# Shaping a minibinder against chorismate mutase

The target was a chorismate mutase from Hyphomicrobiales, a member of the enzyme family that converts chorismate to prephenate. The binding site spanned helical surfaces, a loop between helices and the C-terminal tail.

Target sequence: MTDDRQRVLADCRVEIDAIDAKIVDLLVQRMAVVERVIGIKHAHGLPALIPERVEEVAGNVRSQAEAAGIPPDFAETVWRAMMDWVITYEDQRLNAVPHDGEA

Starting binder, 77 residues: SISREEKLLVERLLYLIWPAARRAGVLSPEGSRRLTEYQIRLSQARRRGDDEAFRRTAEEALDYAFENYGEAYRASQ

Predicted structure:
């Protein structure tokens, strides 16, 4: 592989790293909303897992991906992995200690 | 009586059944709504300490889930 090809690939990796940093910034914002959602679920006795909402989010990101010209299956795979982790996190946060009315 | 740990296991079993049904292609919007309603009812009954409502709802939920998604869940094991 020539020095020019190695340089072109290295430039792409720099660009991807910069994009990943922006994605992490958005994940920080998303996690802040998750913390507020945990508070709401706690106040209203709601569980971490709400299957109907999970399917809605998956459908939304598939539609957005399709409209943007990227593979819907890719977006869905990424979002379901993220939601699985977040639901486990929410369940641990919501149910670490008994609630006031729990026997 | 049903311990807190046993109640949480029931709620989490429905969480395992739902993705198996989805992966098998048998989960409908109606199915997602039904499982959501069961999840909410179980959580609220547990939180208010209503063991009879929890037990009754758990029986309904598990009967529904295994009737409709039991094959998909067992295949995923």
């Amino acid at each position: 592989m020539t020095d020019d090809r190695q340089r072109v690939l290295a430039d792409c990796r720099v660009e991807i790293d910069a994009i990943d940093a922006k994605i992490v910034d958005l994940l920080v914002q998303r996690m802040a909303v998750v913390e507020r959602v945990i508070g709401i679920k706690h106040a209203h006795g709601l569980p971490a897992l709400i299957p109907e909402r999970v399917e809605e989010v998956a459908g939304n990101v598939r539609s957005q991906a399709e409209a943007a010209g990227i593979p819907p299956d890719f977006a869905e795979t990424v979002w379901r992995a993220m939601m699985d982790w977040v639901i486990t996190y929410e369940d641990q946060r919501l149910n670490a200690v008994p609630h006031d009315g729990e026997a | 009586s049903i311990s807190r740990e046993e109640k949480l296991l029931v709620e989490r079993l429905l969480y395992l059944i739902w993705p198996a049904a989805r992966r098998a292609g048998v989960l409908s919007p109606e199915g997602s709504r039904r499982l959501t309603e069961y999840q909410i009812r179980l959580s609220q009954a547990r939180r208010r300490g209503d063991d009879e409502a929890f037990r009754r709802t758990a029986e309904e939920a598990l009967d529904y889930a295994f009737e409709n998604y039991g094959e998909a869940y067992r295949a995923s094991q």

All structures and outcomes here were computed, and no affinity was measured. Every substitution was made in the binder, and each variant was built on and compared with the current lead, initially the starting design.

## 1. P19K

P19K replaced a first-helix proline that had no steady target contact. The prediction was a far worse binder. No reliable pose emerged, and the contacts offered no explanation.

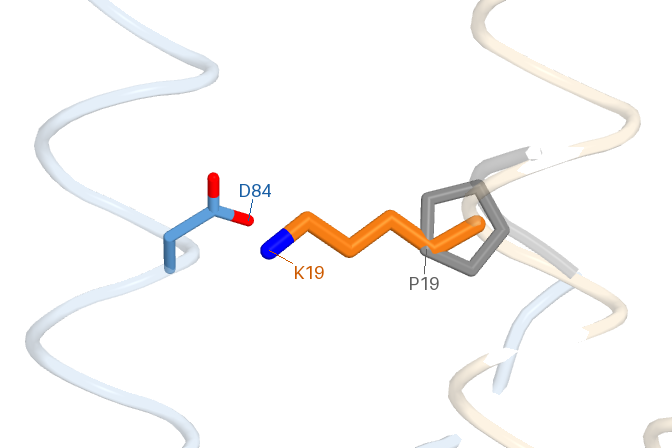
P19K near target D84, with the old side chain gray, the new one orange and target residues blue. Throughout, dashed lines are the polar contacts of just the one model drawn; the text goes by what most predictions agree on, which may be fewer bonds.

## 2. R4S and V26G

Binder R4, in the first helix, hydrogen-bonded to the backbone of target N95 and V97, packed against P98 and formed a salt bridge with E102. Loop residue V26 had no steady contact. Together, the substitutions were predicted to reduce affinity sharply. The pose became uncertain, perhaps through lost tail contacts, a floppier loop or both.

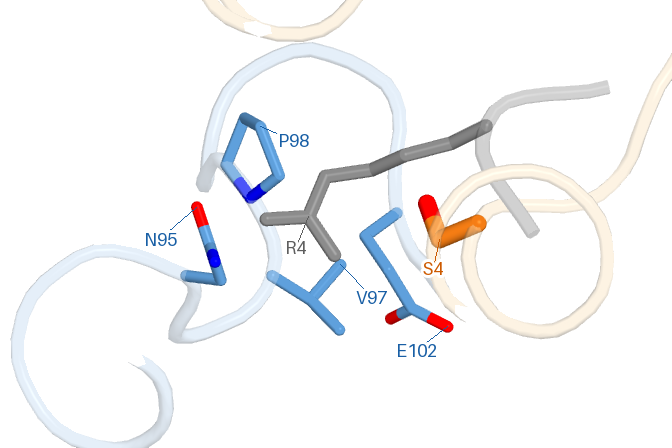
R4S beside target N95, V97, P98 and E102.

## 3. Y15R

Y15R replaced a first-helix tyrosine resting on target L49 and I87. The modelled grip stayed about the same, and the lead was retained. Arginine kept L49 and traded I87 for a salt bridge with target D91, apparently an even exchange.

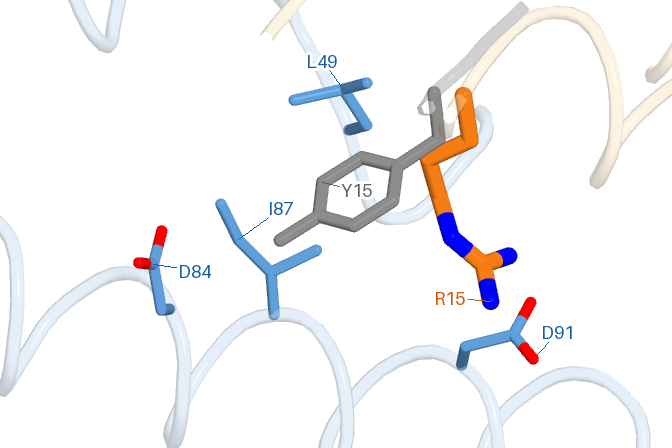
Y15R with target L49, I87 and D91.

## 4. R33Q, Q39T and Q44E

In the binder's second helix, R33 touched target E52, Q39 touched P47, and Q44 lay against G45 while hydrogen-bonding to the H44 backbone. Changing all three impaired predicted binding. Binder Q33 kept its contact and T39 bonded to the target L49 backbone, but E44 only grazed G45, and binder R47 lost its backbone bond to target H42. Weaker loop anchoring may have been responsible.

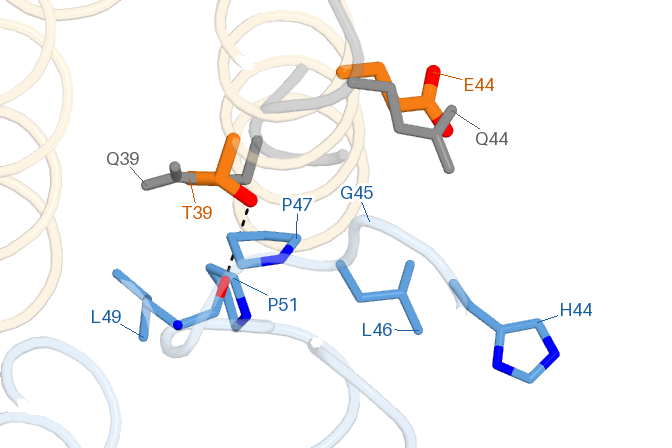
Q39T and Q44E along target H44, G45, P47 and L49.

## 5. P19K, R22M and Q39M

Binder P19 had no steady contact, first-helix R22 lay against the like-charged target R80, and Q39 touched target P47. This combination was predicted to be a far better binder and became the lead.

Binder K19 formed a salt bridge with target D84, M22 packed against R80 without repulsion, and M39 covered both P47 and L49. Elsewhere, binder Y15 bonded to target D84 and binder I40 reached I50, while binder R12 lost its bridge to D91. No single substitution could take the credit, but P19K, so unfavorable alone, evidently depended on context.

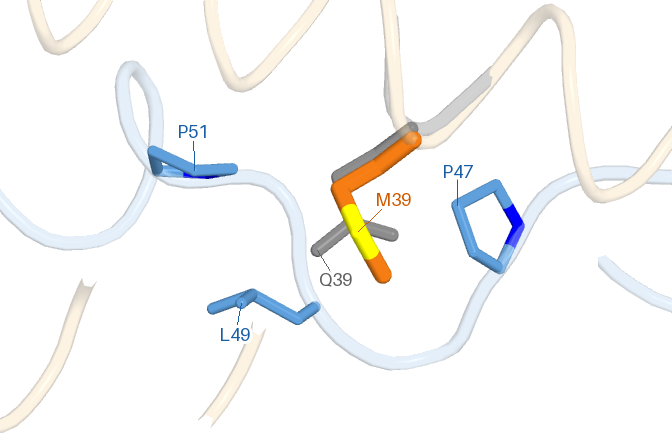
Q39M against target P47, L49 and P51.

## 6. R46K

Binder R46, in the second helix, hydrogen-bonded to target N95 and formed a salt bridge with E102. R46K was predicted to be strongly affinity-reducing. Lysine paired with target D91 instead, the pose shifted, and binder R4 lost its contacts with N95, P98 and E102. Arginine's longer reach and branched tip probably mattered beyond its charge.

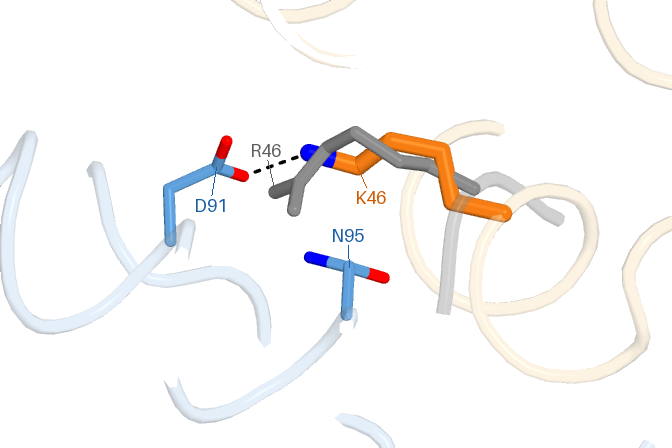
R46K with target D91 and N95.

## 7. Q44M

Q44M replaced the glutamine that touched target G45 and bonded to the H44 backbone. The predicted grip loosened greatly, and no dependable pose remained. Methionine's side chain cannot donate a hydrogen bond, which may explain the result.

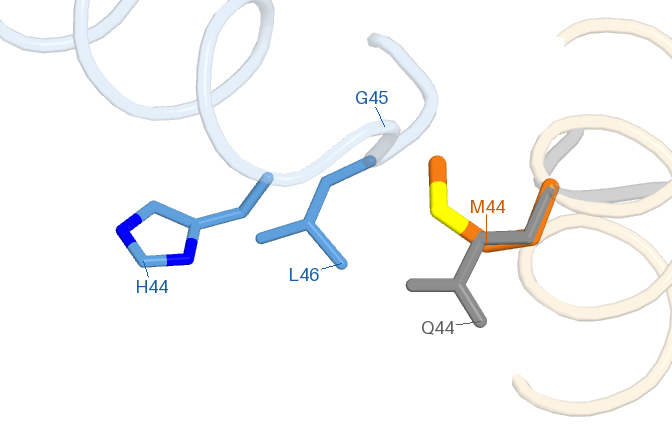
Q44M beside target H44, G45 and L46.

## 8. W18Y

Binder W18, in the first helix, sat on the hydrophobic patch of target L49, P51 and V54. W18Y enhanced predicted binding and was carried forward. Tyrosine kept that packing and added a hydrogen bond to target E55, which binder L27 also touched. A ring with a hydroxyl seemed to suit this acid-edged patch.

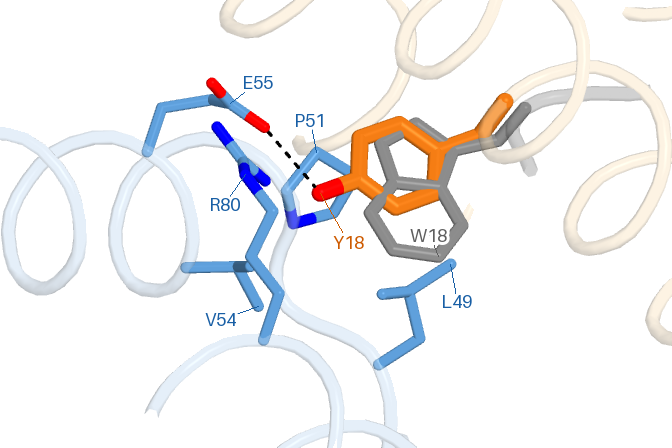
W18Y among target L49, P51, V54 and E55.

## 9. R4P

R4P replaced the arginine holding target N95, V97, P98 and E102. The model indicated a worse binder. Proline made no steady contact, binder R46 lost target E102, and binder R47 lost H99. The arginine probably helped position the tail for these other residues.

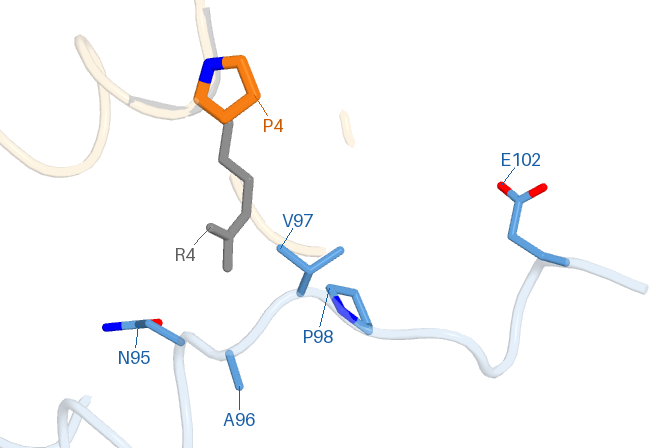
R4P near target N95, P98 and E102.

## 10. L8K and K19R

In the first helix, binder L8 rested on target N95 and binder K19 paired with D84. The two substitutions were predicted to lower affinity steeply. The binder could not be placed with confidence, so the effects of adding charge at one position and reshaping it at the other remained inseparable.

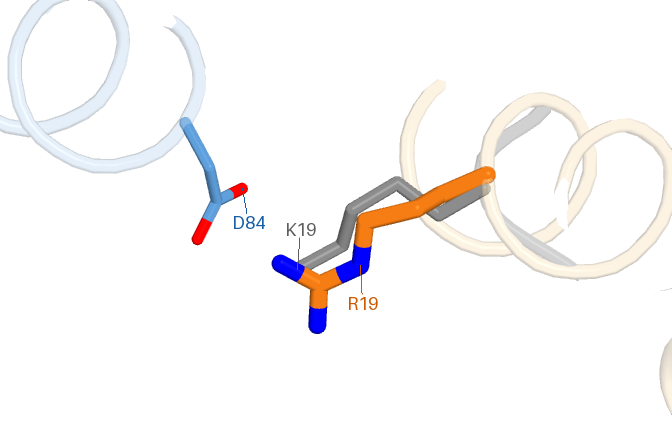
K19R near target D84.

## 11. M22R and L27H

Binder M22 packed against target R80, and the binder's loop residue L27 against E55. With both replaced, the computed grip was essentially unchanged, and the lead stayed. Histidine gained a hydrogen bond to target E55, but arginine again faced the like-charged R80, and binder K19 lost its bridge. Gains and losses may have cancelled.

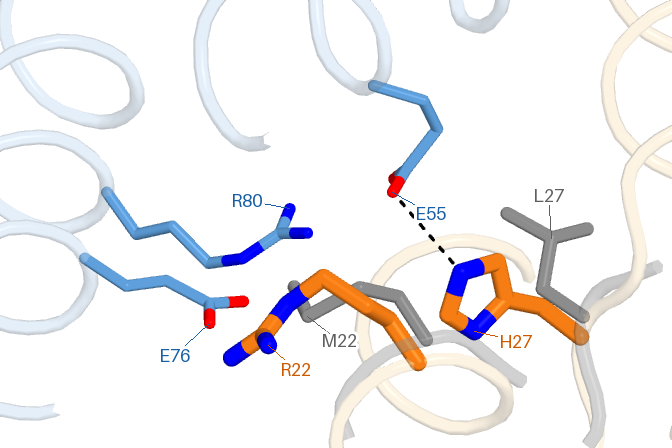
M22R and L27H with target E55 and R80.

## 12. S43R, R47A and G49T

Around the end of the second helix, binder S43, R47 and G49 all hydrogen-bonded to target backbone, at G45, at H42 and E102, and at G101, respectively. Replacing them severely impaired predicted binding and left the pose unresolved. Crowding where small residues had sat, or losing arginine's reach, could each have contributed.

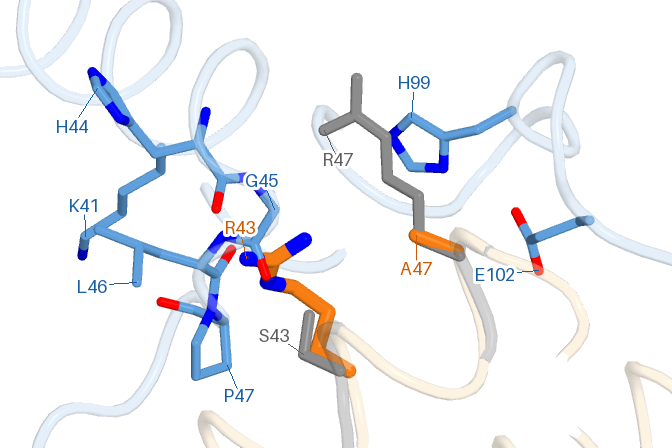
R47A and S43R near target G45, P47, H99 and E102.

## 13. Y18D

Binder Y18 covered target L49, P51 and V54 and bonded to E55. Y18D was predicted to bind far worse, with no convincing pose. Short, negative aspartate was probably unable to cover the patch and may have been repelled by target E55.

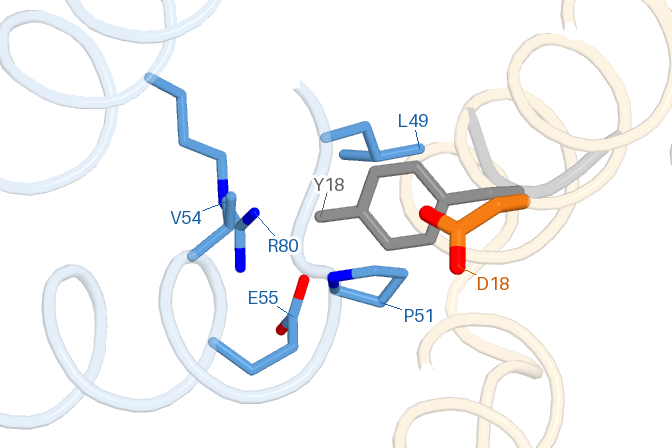
Y18D with target L49, P51, V54 and E55.

## 14. Y15R and Q44R

Binder Y15 touched target L49 and I87 and bonded to D84, while binder Q44 held the H44 backbone and touched G45. The pair was predicted to enhance affinity and became the lead.

Binder R15 kept target L49 and formed a salt bridge with D91, and binder R44 preserved glutamine's contacts. Binder M39 moved from target P47 to P51, and binder Y18 lost V54. The new bridge may have helped, but Y15R alone had been neutral in an earlier background, so credit remained unassigned.

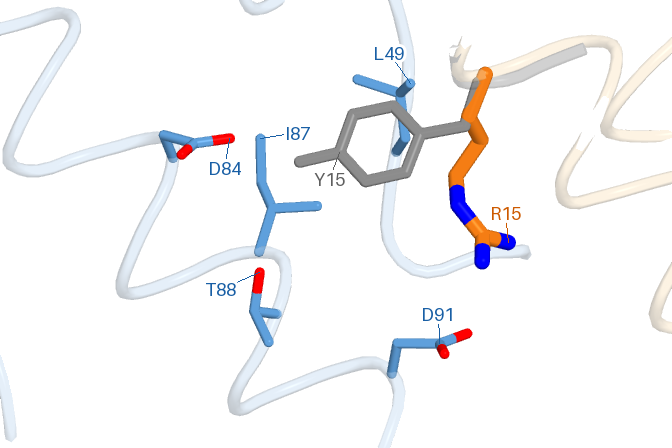
Y15R with target L49, D84, I87 and D91.

## 15. R4H, K19E and R44L

Binder R4 held the target's tail, K19 paired with target D84, and R44 bonded to the target H44 backbone. The three substitutions greatly loosened the predicted grip, leaving no trustworthy pose. Each was a plausible cause: histidine shortened the reach, glutamate faced another acid, and leucine removed a side-chain donor.

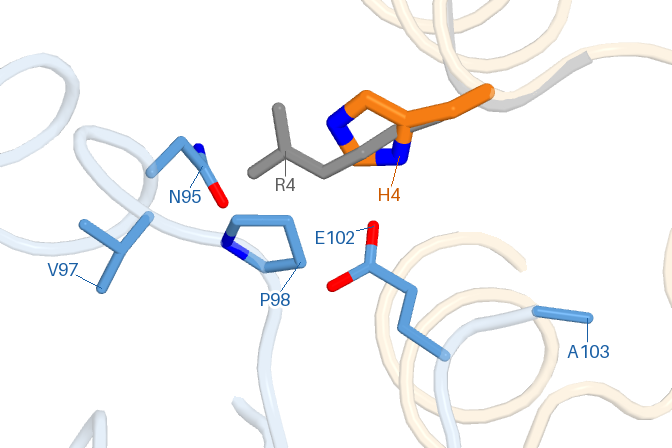
R4H beside target N95, P98 and E102.

## 16. Y18K and R48K

Binder Y18 lay on target L49 and P51 and bonded to E55, whereas second-helix R48 only brushed target G101. Predicted binding suffered heavily, and the model settled on no clear pose. Losing the ring was the likelier cause, though it was not isolated here.

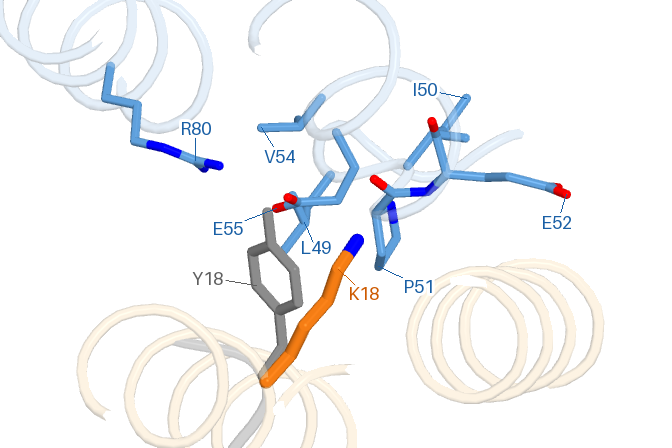
Y18K with target L49, P51 and E55.

## 17. L27F and G49R

Binder L27 touched target E55, and the binder's loop residue G49 shared a backbone hydrogen bond with target G101. The variant was predicted to be a worse binder. Phenylalanine moved to target P51, and arginine bonded to G101 and packed against it and E102. However, binder M39 lost target L49 and P51, and binder R4 lost P98, suggesting that the added bulk disturbed existing packing.

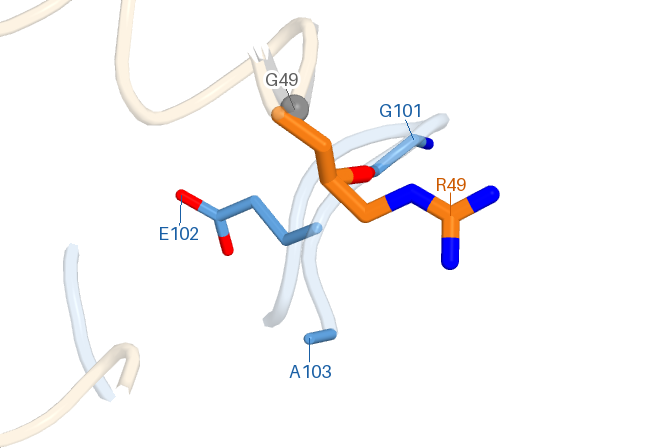
G49R against target G101, E102 and A103.

## What the target wanted

Variant 14 was the best overall, carrying Y15R, W18Y, P19K, R22M, Q39M and Q44R. It had a confidently modelled interface and was predicted to bind far better than the start.

Final sequence: SISREEKLLVERLLRLIYKAAMRAGVLSPEGSRRLTEYMIRLSRARRRGDDEAFRRTAEEALDYAFENYGEAYRASQ

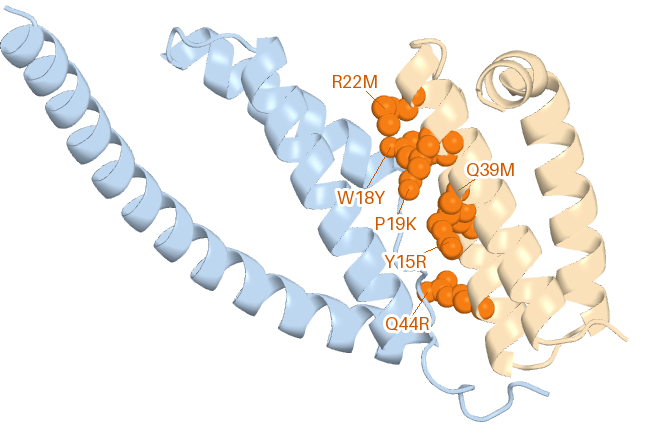
The final complex, with the target pale blue, the binder pale orange and side chains differing from the start as orange spheres.

The predictions favored an aromatic ring at binder position 18, best of those tried as tyrosine, covering target L49 and P51 and bonding to E55. They favored arginines at binder positions 4 and 46 to hold target N95 and E102, and a hydrogen-bond donor, glutamine or arginine, at 44 for the target H44 backbone. Binder S43, R47 and G49 also held target backbone, though they were changed only in combinations.

Other features were favored as parts of groups: binder R15 and K19 opposite target D91 and D84, and methionines at binder positions 22 and 39 against target R80 and the L49–P51 patch.

The predictions argued against charge at binder position 18, nonpolar or acidic side chains at 44, shorter replacements at 4 and 46, and, less certainly, added bulk at 43 and 49.